The target is a DUF523 domain-containing protein.

Target sequence: MIVVSACLAGMDVRYDGSHCLDNRISELLENGKAVSVCPELLGGLLTPREPAEIIGGNGDDVLNGNARVITKSGKDVTEQFVEGAYLALKRVKELNANVVVLKENSPSCGSSKIYNGEFTGKKIDGSGVTAALLKKYGIKVFSEKNLSELLNTLDVCN

Starting minibinder: QQQQQNMSDEEFEREMFRFFEEFMREAQEQGFGQQQGQQGQEQAQEDIEFMIDFFFFMLRRAIRQGNPDPREIRRRFRRFYRRFNQ

In silico complex, binder last:
Amino acid sequence: MIVVSACLAGMDVRYDGSHCLDNRISELLENGKAVSVCPELLGGLLTPREPAEIIGGNGDDVLNGNARVITKSGKDVTEQFVEGAYLALKRVKELNANVVVLKENSPSCGSSKIYNGEFTGKKIDGSGVTAALLKKYGIKVFSEKNLSELLNTLDVCN
Amino acid sequence: QQQQQNMSDEEFEREMFRFFEEFMREAQEQGFGQQQGQQGQEQAQEDIEFMIDFFFFMLRRAIRQGNPDPREIRRRFRRFYRRFNQ
Repeated sequence: MIVVSACLAGMDVRYDGSHCLDNRISELLENGKAVSVCPELLGGLLTPREPAEIIGGNGDDVLNGNARVITKSGKDVTEQFVEGAYLALKRVKELNANVVVLKENSPSCGSSKIYNGEFTGKKIDGSGVTAALLKKYGIKVFSEKNLSELLNTLDVCN
Repeated sequence: QQQQQNMSDEEFEREMFRFFEEFMREAQEQGFGQQQGQQGQEQAQEDIEFMIDFFFFMLRRAIRQGNPDPREIRRRFRRFYRRFNQ
């Protein structure tokens, strides 16, 4: 069982009310191979909502208390992001999932890239809050950018 | 006067650890972390670890922000537990 970001499944849960539907993810869901989650909604954030970025580091730094997640207007939403990450982790563990597919660049879900906290579109290397937490617990994190690597592995094993 | 407005960090930590210990004891009495079989026991142990890790996250953040309010931290942790234990 694979856990996936809800926006990649076509759910309108992004901050602006949009989605990032990926047909490969839709196929996994239709075949009963995947379940979707939205860590930001699990953490109590709404749709639509202000965009947020990590300030002071990456998702690991947020979890360690050294960085914050701040909205464009300056509201601190750090606790909501961390709470959502732990709620997502619990669902991943309940499903016995060892692999997740998360939306790249997200302050929650970015697997390898996140925005740099300046709200200018610039990116840095690093994981979002949920991605960082899942990695700490031994979960393999993929994104829509490297999903083909995961899918090739699944084809070989079946 | 600091003594009127603030707990020391050490006093705040002691109060919060006492709360956490009592809360988790009561939760376990009501069935939290009680599952059968090897896989169920592993999940129950991880659930307790997640509670501990989130509690420490809240504690560290409250101290770093200064002037922590134990009642507010207790309320927010209870809310997290309700969502987690659904």

All structures here are predicted, and effects on binding are computed from their interfaces rather than measured.

The first variant is F50→I + F84→Y. In the binder's second helix, F50 lies against target Y86, L89, K93 and Y137; in its third, F84 meets target L87 and K90. The variant ranks higher and becomes the template, the design on which further mutations are made. I50 keeps the same neighbors, suggesting that a branched aliphatic group can serve this largely hydrophobic patch, while Y84 retains only K90. Neither mutation can be credited alone.

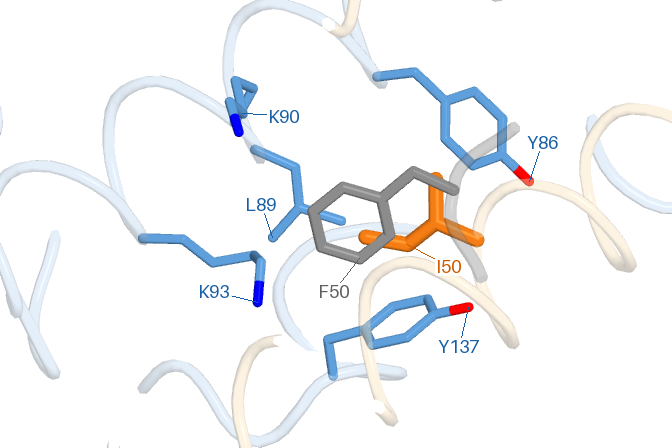
F50→I beside target Y86, L89, K93 and Y137, with the old side chain gray, the new one orange and target residues blue. The close-ups each come from a single predicted structure, whose polar contacts are dashed; the discussion ignores those that don't recur across predictions.

In E46→D + R64→K + R79→K + Y84→H, the original residues form salt bridges to target K93 (E46) and E83 (R79), and touch target N66 (R64) and K90 (Y84). The modelled interaction gets weaker. D46 preserves its bridge, but K79 loses contact, K64 only grazes the target and H84 shifts to target Y86. Lysine keeps arginine's charge with less reach and fewer hydrogen-bond donors, which may contribute.

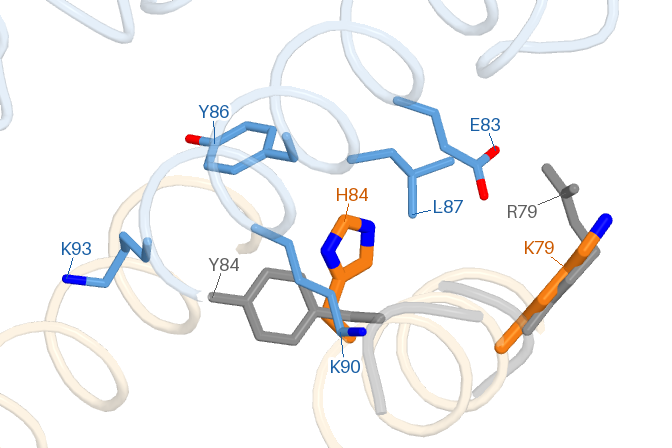
Y84→H and R79→K with target E83, Y86 and K90.

E46→A + E49→Q + I50→M + R79→V replaces the partners of target K93 and E83, along with E49, which rests on target Y137, and I50 in the hydrophobic patch. The rank is essentially unchanged, and the template stays. Both salt bridges vanish, while Q49 remains on Y137 and M50 covers most of the patch, its backbone hydrogen-bonding to Y137. Those bridges appear dispensable, unless the new contacts compensate.

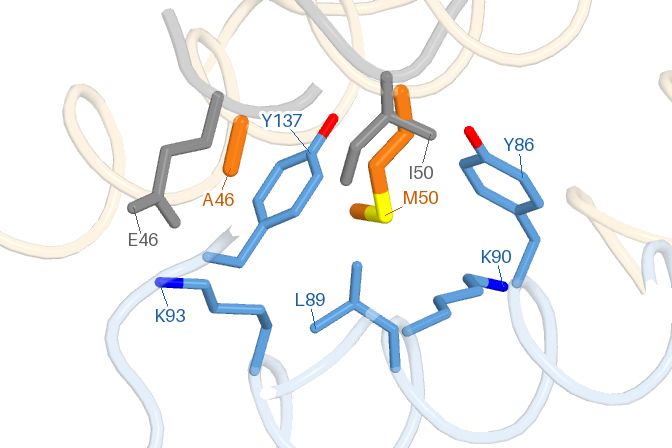
I50→M and E46→A near target Y86, L89, K93 and Y137.

F57→I + R60→Q + F80→V + R83→Q alters both interface helices. F57 covers target L63, T78 and V82, R60 skims the N64–G65 turn, F80 meets E83 and Y86, and R83 engages the target's L42 backbone, E83 and L87. The result is computed to be strongly unfavorable. I57 leaves T78 and V82 for Y86, V80 keeps only E83, and Q83 only L87. Reduced nonpolar coverage probably outweighs a new hydrogen bond from Q60 to the target's N64 backbone.

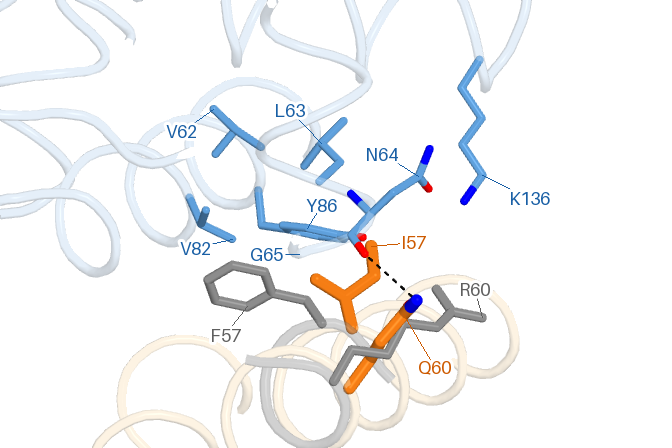
F57→I and R60→Q near target L63, N64, V82 and Y86.

D9→A + G40→T + D69→N + F80→L combines mutations in the first helix and loops, away from the target, with one at F80, which touches target E83 and Y86. This is expected to enhance affinity, and the variant becomes the template. L80 also reaches target L87, although the binder's R83 loses its salt bridge. A better fit of leucine against the target helix is plausible, but the remote mutations could also matter.

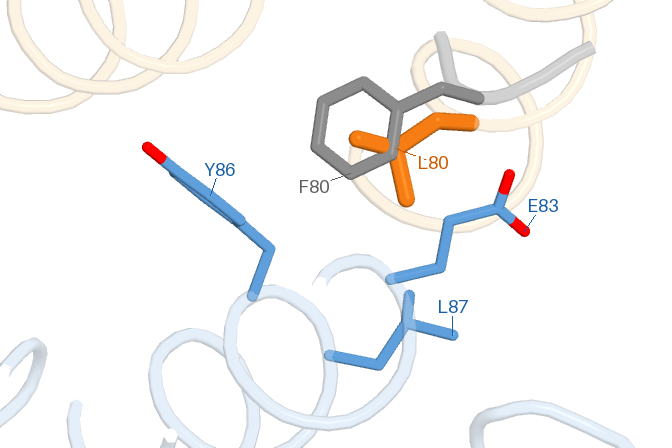
F80→L against target E83, Y86 and L87.

F57→M + R64→S replaces the ring over target L63, T78 and V82 and the arginine now hydrogen-bonded to target N66. The variant ranks lower. M57 gives up T78, and S64 bonds to the target's G65 backbone instead of N66. A flexible chain may cover this surface less well than a flat ring, though the shorter residue at 64 could equally be responsible.

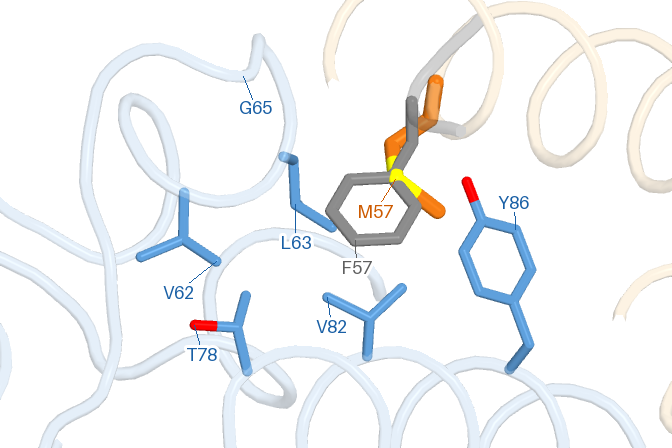
F57→M beside target L63, T78 and V82.

In E46→Y + R61→K, E46 pairs with target K93 and touches Y137, while R61 bridges target D76 and E79 and hydrogen-bonds to T78. The modelled interaction gets much weaker. Y46 contacts K93 and Y137 without a charge pair, and K61 loses the D76 bridge and the T78 hydrogen bond. Arginine's broad guanidinium group can address several partners at once, which lysine apparently cannot match here; the tyrosine may add to the cost.

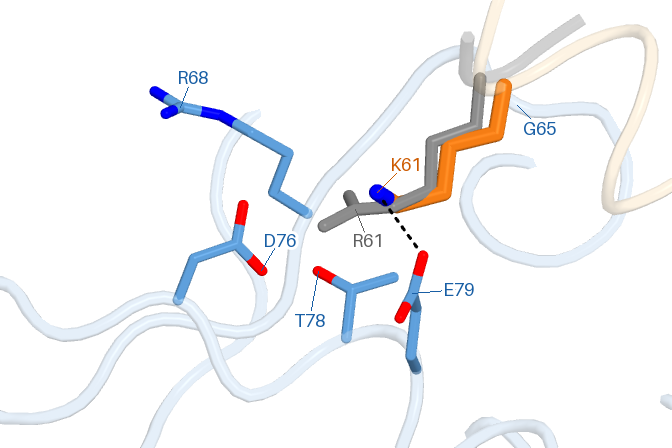
R61→K facing target D76, T78 and E79.

D53→N + R60→Y + R76→V + Y84→I involves D53, which engages target Y86, K136 and Y137, the peripheral R60, and the partners of target E79 (R76) and K90 (Y84). It ranks far worse. N53 retains both tyrosines but loses the K136 salt bridge, and V76 touches E79 without balancing its charge. Y60 remains marginal, and I84 adds target L87. The lost charge pairs are the likeliest cause.

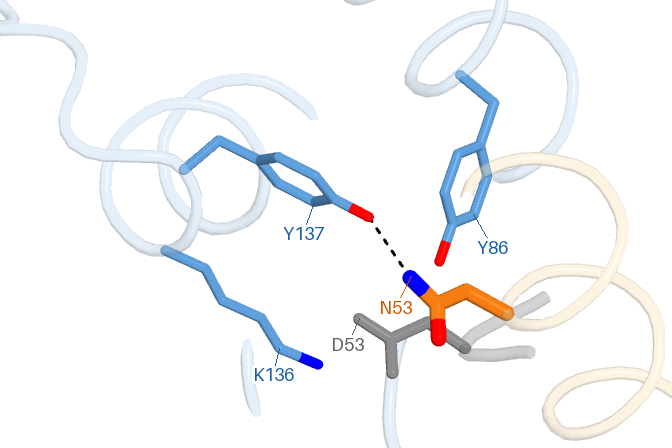
D53→N with target Y86, K136 and Y137.

F54→W + Y84→G exchanges the ring lying along target V82, E83 and Y86 and the ring against target K90. The pair is expected to reduce affinity sharply. Despite its size, W54 touches only Y86, and G84 has no lasting contact. The indole may fit poorly, while glycine both removes a contact surface and tends to loosen a helix.

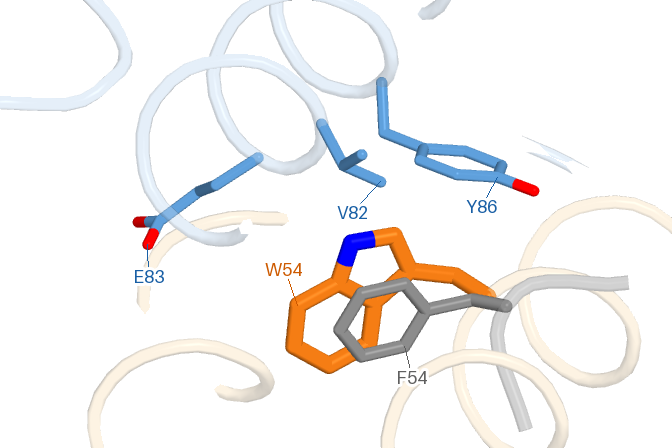
F54→W beside target V82, E83 and Y86.

In E46→Y + E49→M + R79→K + R83→Y, the glutamates adjoin target K93 and Y137, R79 pairs with target E83, and R83 touches target L87 and bonds to the L42 backbone. The variant ranks worse. Y46 keeps only Y137, K79 scarcely reaches E83, and Y83 loses the L42 bond; M49 preserves a backbone bond to Y137. The binder's L80 also leaves E83 and L87, so the penalty may be spread across several sites.

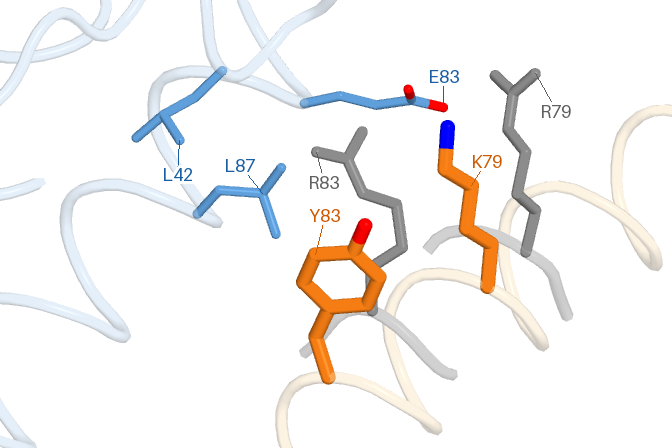
R83→Y and R79→K near target L42, E83 and L87.

E46→F + R79→F puts rings in place of the salt-bridge partners of target K93 and E83. This is computed to be highly unfavorable. F46 spreads over target L89, K93 and Y137, while F79 hardly meets E83, and the binder's D47 and I50 both lose K93. Since alanine and valine were tolerated at these positions, disruption by bulky rings explains the result better than lost charge alone.

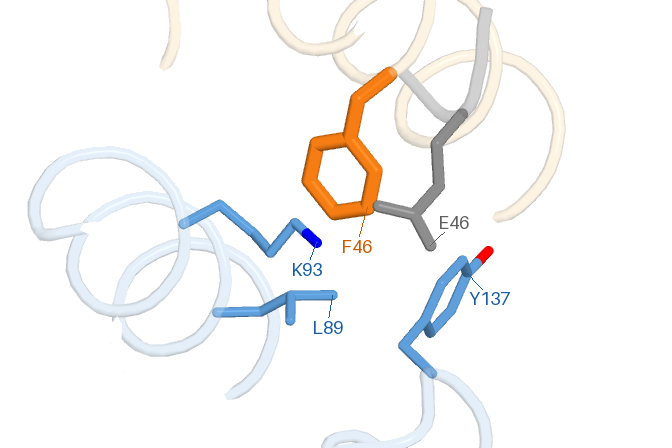
E46→F against target L89, K93 and Y137.

F57→Y + R60→T adds a hydroxyl to the ring over target L63, T78 and V82 and shortens the arginine skimming the target's N64–G65 turn. The effect is computed to be neutral, so the template is retained. Y57 keeps L63 and V82, trading T78 for G65 and a hydrogen bond to E79, and T60 stays marginal. This fits a preference for an aromatic ring at 57.

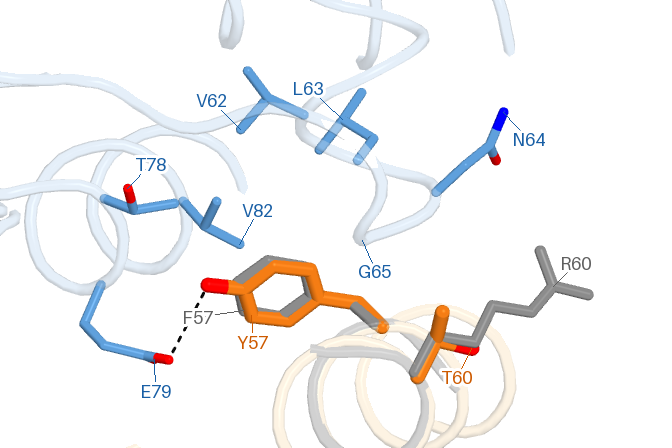
F57→Y and R60→T near target L63, G65, E79 and V82.

M7→L + E13→Q + F56→M + I63→L changes loop and helix residues that have no persistent contact with the target. The variant ranks level with the template and is not adopted. The replacements also stay clear of the interface, where mild substitutions would be expected to matter little.

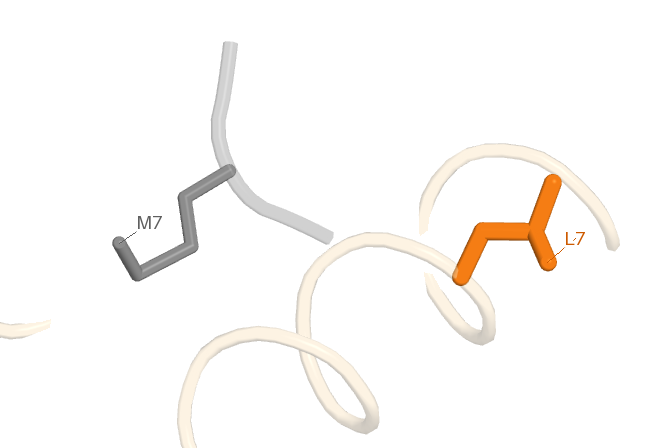
M7→L, with the old binder overlaid on the new pose and no target residue near enough to draw.

In D47→E + F54→S, D47 pairs with target K93 and F54 lies along target V82, E83 and Y86. Predicted affinity hardly moves, and the template stands. S54 keeps only Y86, but the longer E47 bridges both K90 and K93, and the binder's R83 regains target E83. These charge pairs may offset the missing ring, or the ring may matter less than its contacts suggest.

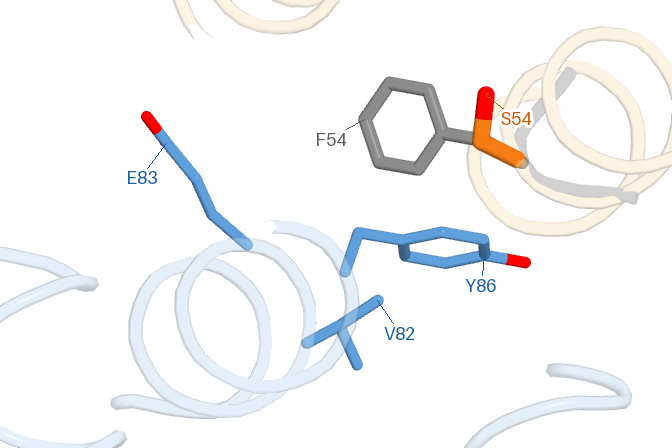
F54→S beside target V82, E83 and Y86.

E46→Y + F54→A + R60→Q + R76→K replaces the partner of target K93, that same ring, the peripheral R60 and the partner of target E79. The modelled interaction weakens. K76 keeps its salt bridge and Q60 stays marginal, but Y46 loses K93 and A54 retains only Y86. Because serine was tolerated at 54, the aromatic at 46 is a reasonable suspect, though it is not isolated.

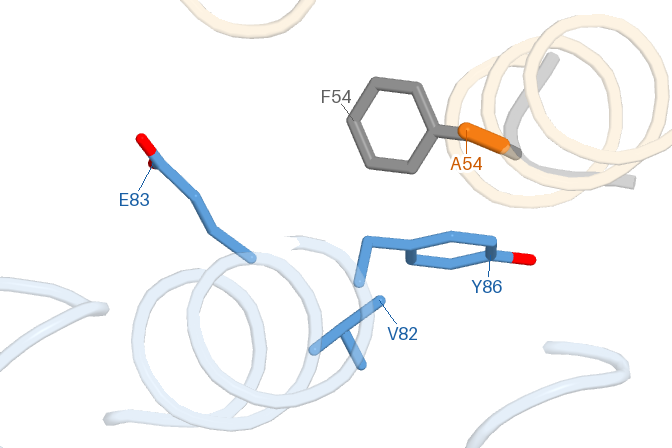
F54→A with target V82, E83 and Y86.

In E46→F + R64→Y + Q65→E + Y84→H, the original residues respectively contact target K93 and Y137, bond to N66, brush D76 and rest against K90. The variant ranks much lower. H84 keeps K90, but F46 again coincides with the binder's D47 and I50 losing K93. Y64 forfeits the N66 bond, and E65 brings a negative charge close to target D76. Crowding and repulsion probably compound each other.

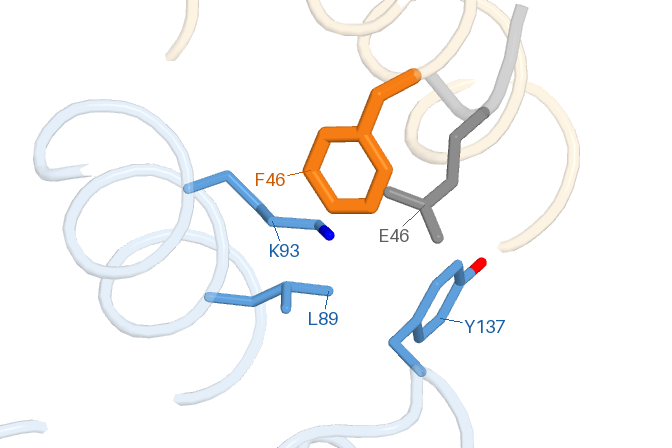
E46→F near target L89, K93 and Y137.

R61→L + R76→Q + R79→S + L80→A removes the arginines facing target D76, E79 and E83, and trims the leucine against target E83, Y86 and L87. It is expected to reduce affinity. L61 merely touches E79, Q76 and A80 make only glancing contacts, and S79 makes none. The target's acidic stretch is left with less countercharge and less cover, a likely explanation even though the binder's R83 now pairs with E83.

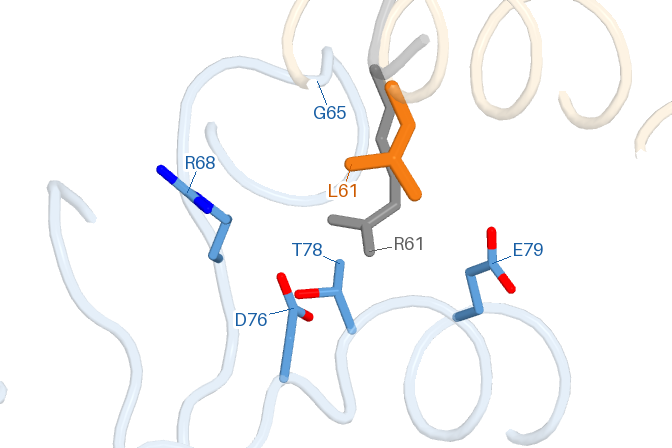
R61→L facing target D76, T78 and E79.

R60→F + R83→K changes the arginine beside the target's N64–G65 turn and the one contacting target L42 and L87. The rank is about the same, and the template is kept. F60 remains at the margin, while K83 holds L87 without the L42 backbone bond, suggesting that this bond contributes little.

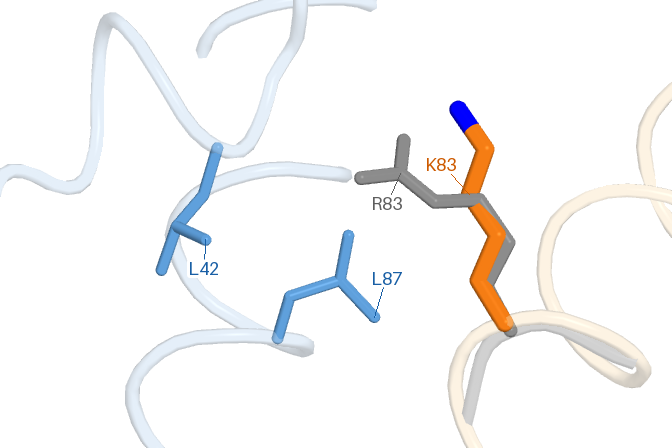
R83→K near target L42 and L87.

The best design overall is the last template, carrying D9→A + G40→T + F50→I + D69→N + F80→L + F84→Y. It ranks far higher than the starting binder, and its interface is predicted with confidence.

Final sequence: QQQQQNMSAEEFEREMFRFFEEFMREAQEQGFGQQQGQQTQEQAQEDIEIMIDFFFFMLRRAIRQGNPNPREIRRRFRRLYRRYNQ

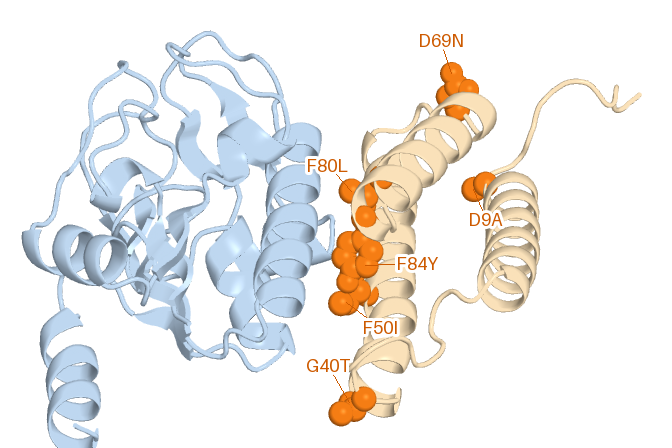
The final complex, with the target pale blue, the binder pale orange and side chains that differ from the start as orange spheres.

The predictions favor nonpolar coverage of the target's V82–L89 helical face, bordered by complementary charges, although no mutation was tested alone. On the binder, this means isoleucine or perhaps methionine at 50, an aromatic ring at 57, leucine at 80 and tyrosine at 84 against target K90. Phenylalanine suits 54, where serine is tolerated alongside E47.

Among the binder's polar residues, the predictions favor R61 and R76 facing the target's D76 and E79, R64 reaching N66, and D53 between K136 and Y137. Acids at 46 and 47 complement target K93, while 60 accepts quite different side chains and 83 accepts lysine. The changes to avoid are those found only in lower-ranking variants, notably aromatics at 46, tryptophan at 54, aliphatic residues at 57, an acid at 65 near target D76, very small residues at 80 or 84, and the replacement of R61, even by lysine.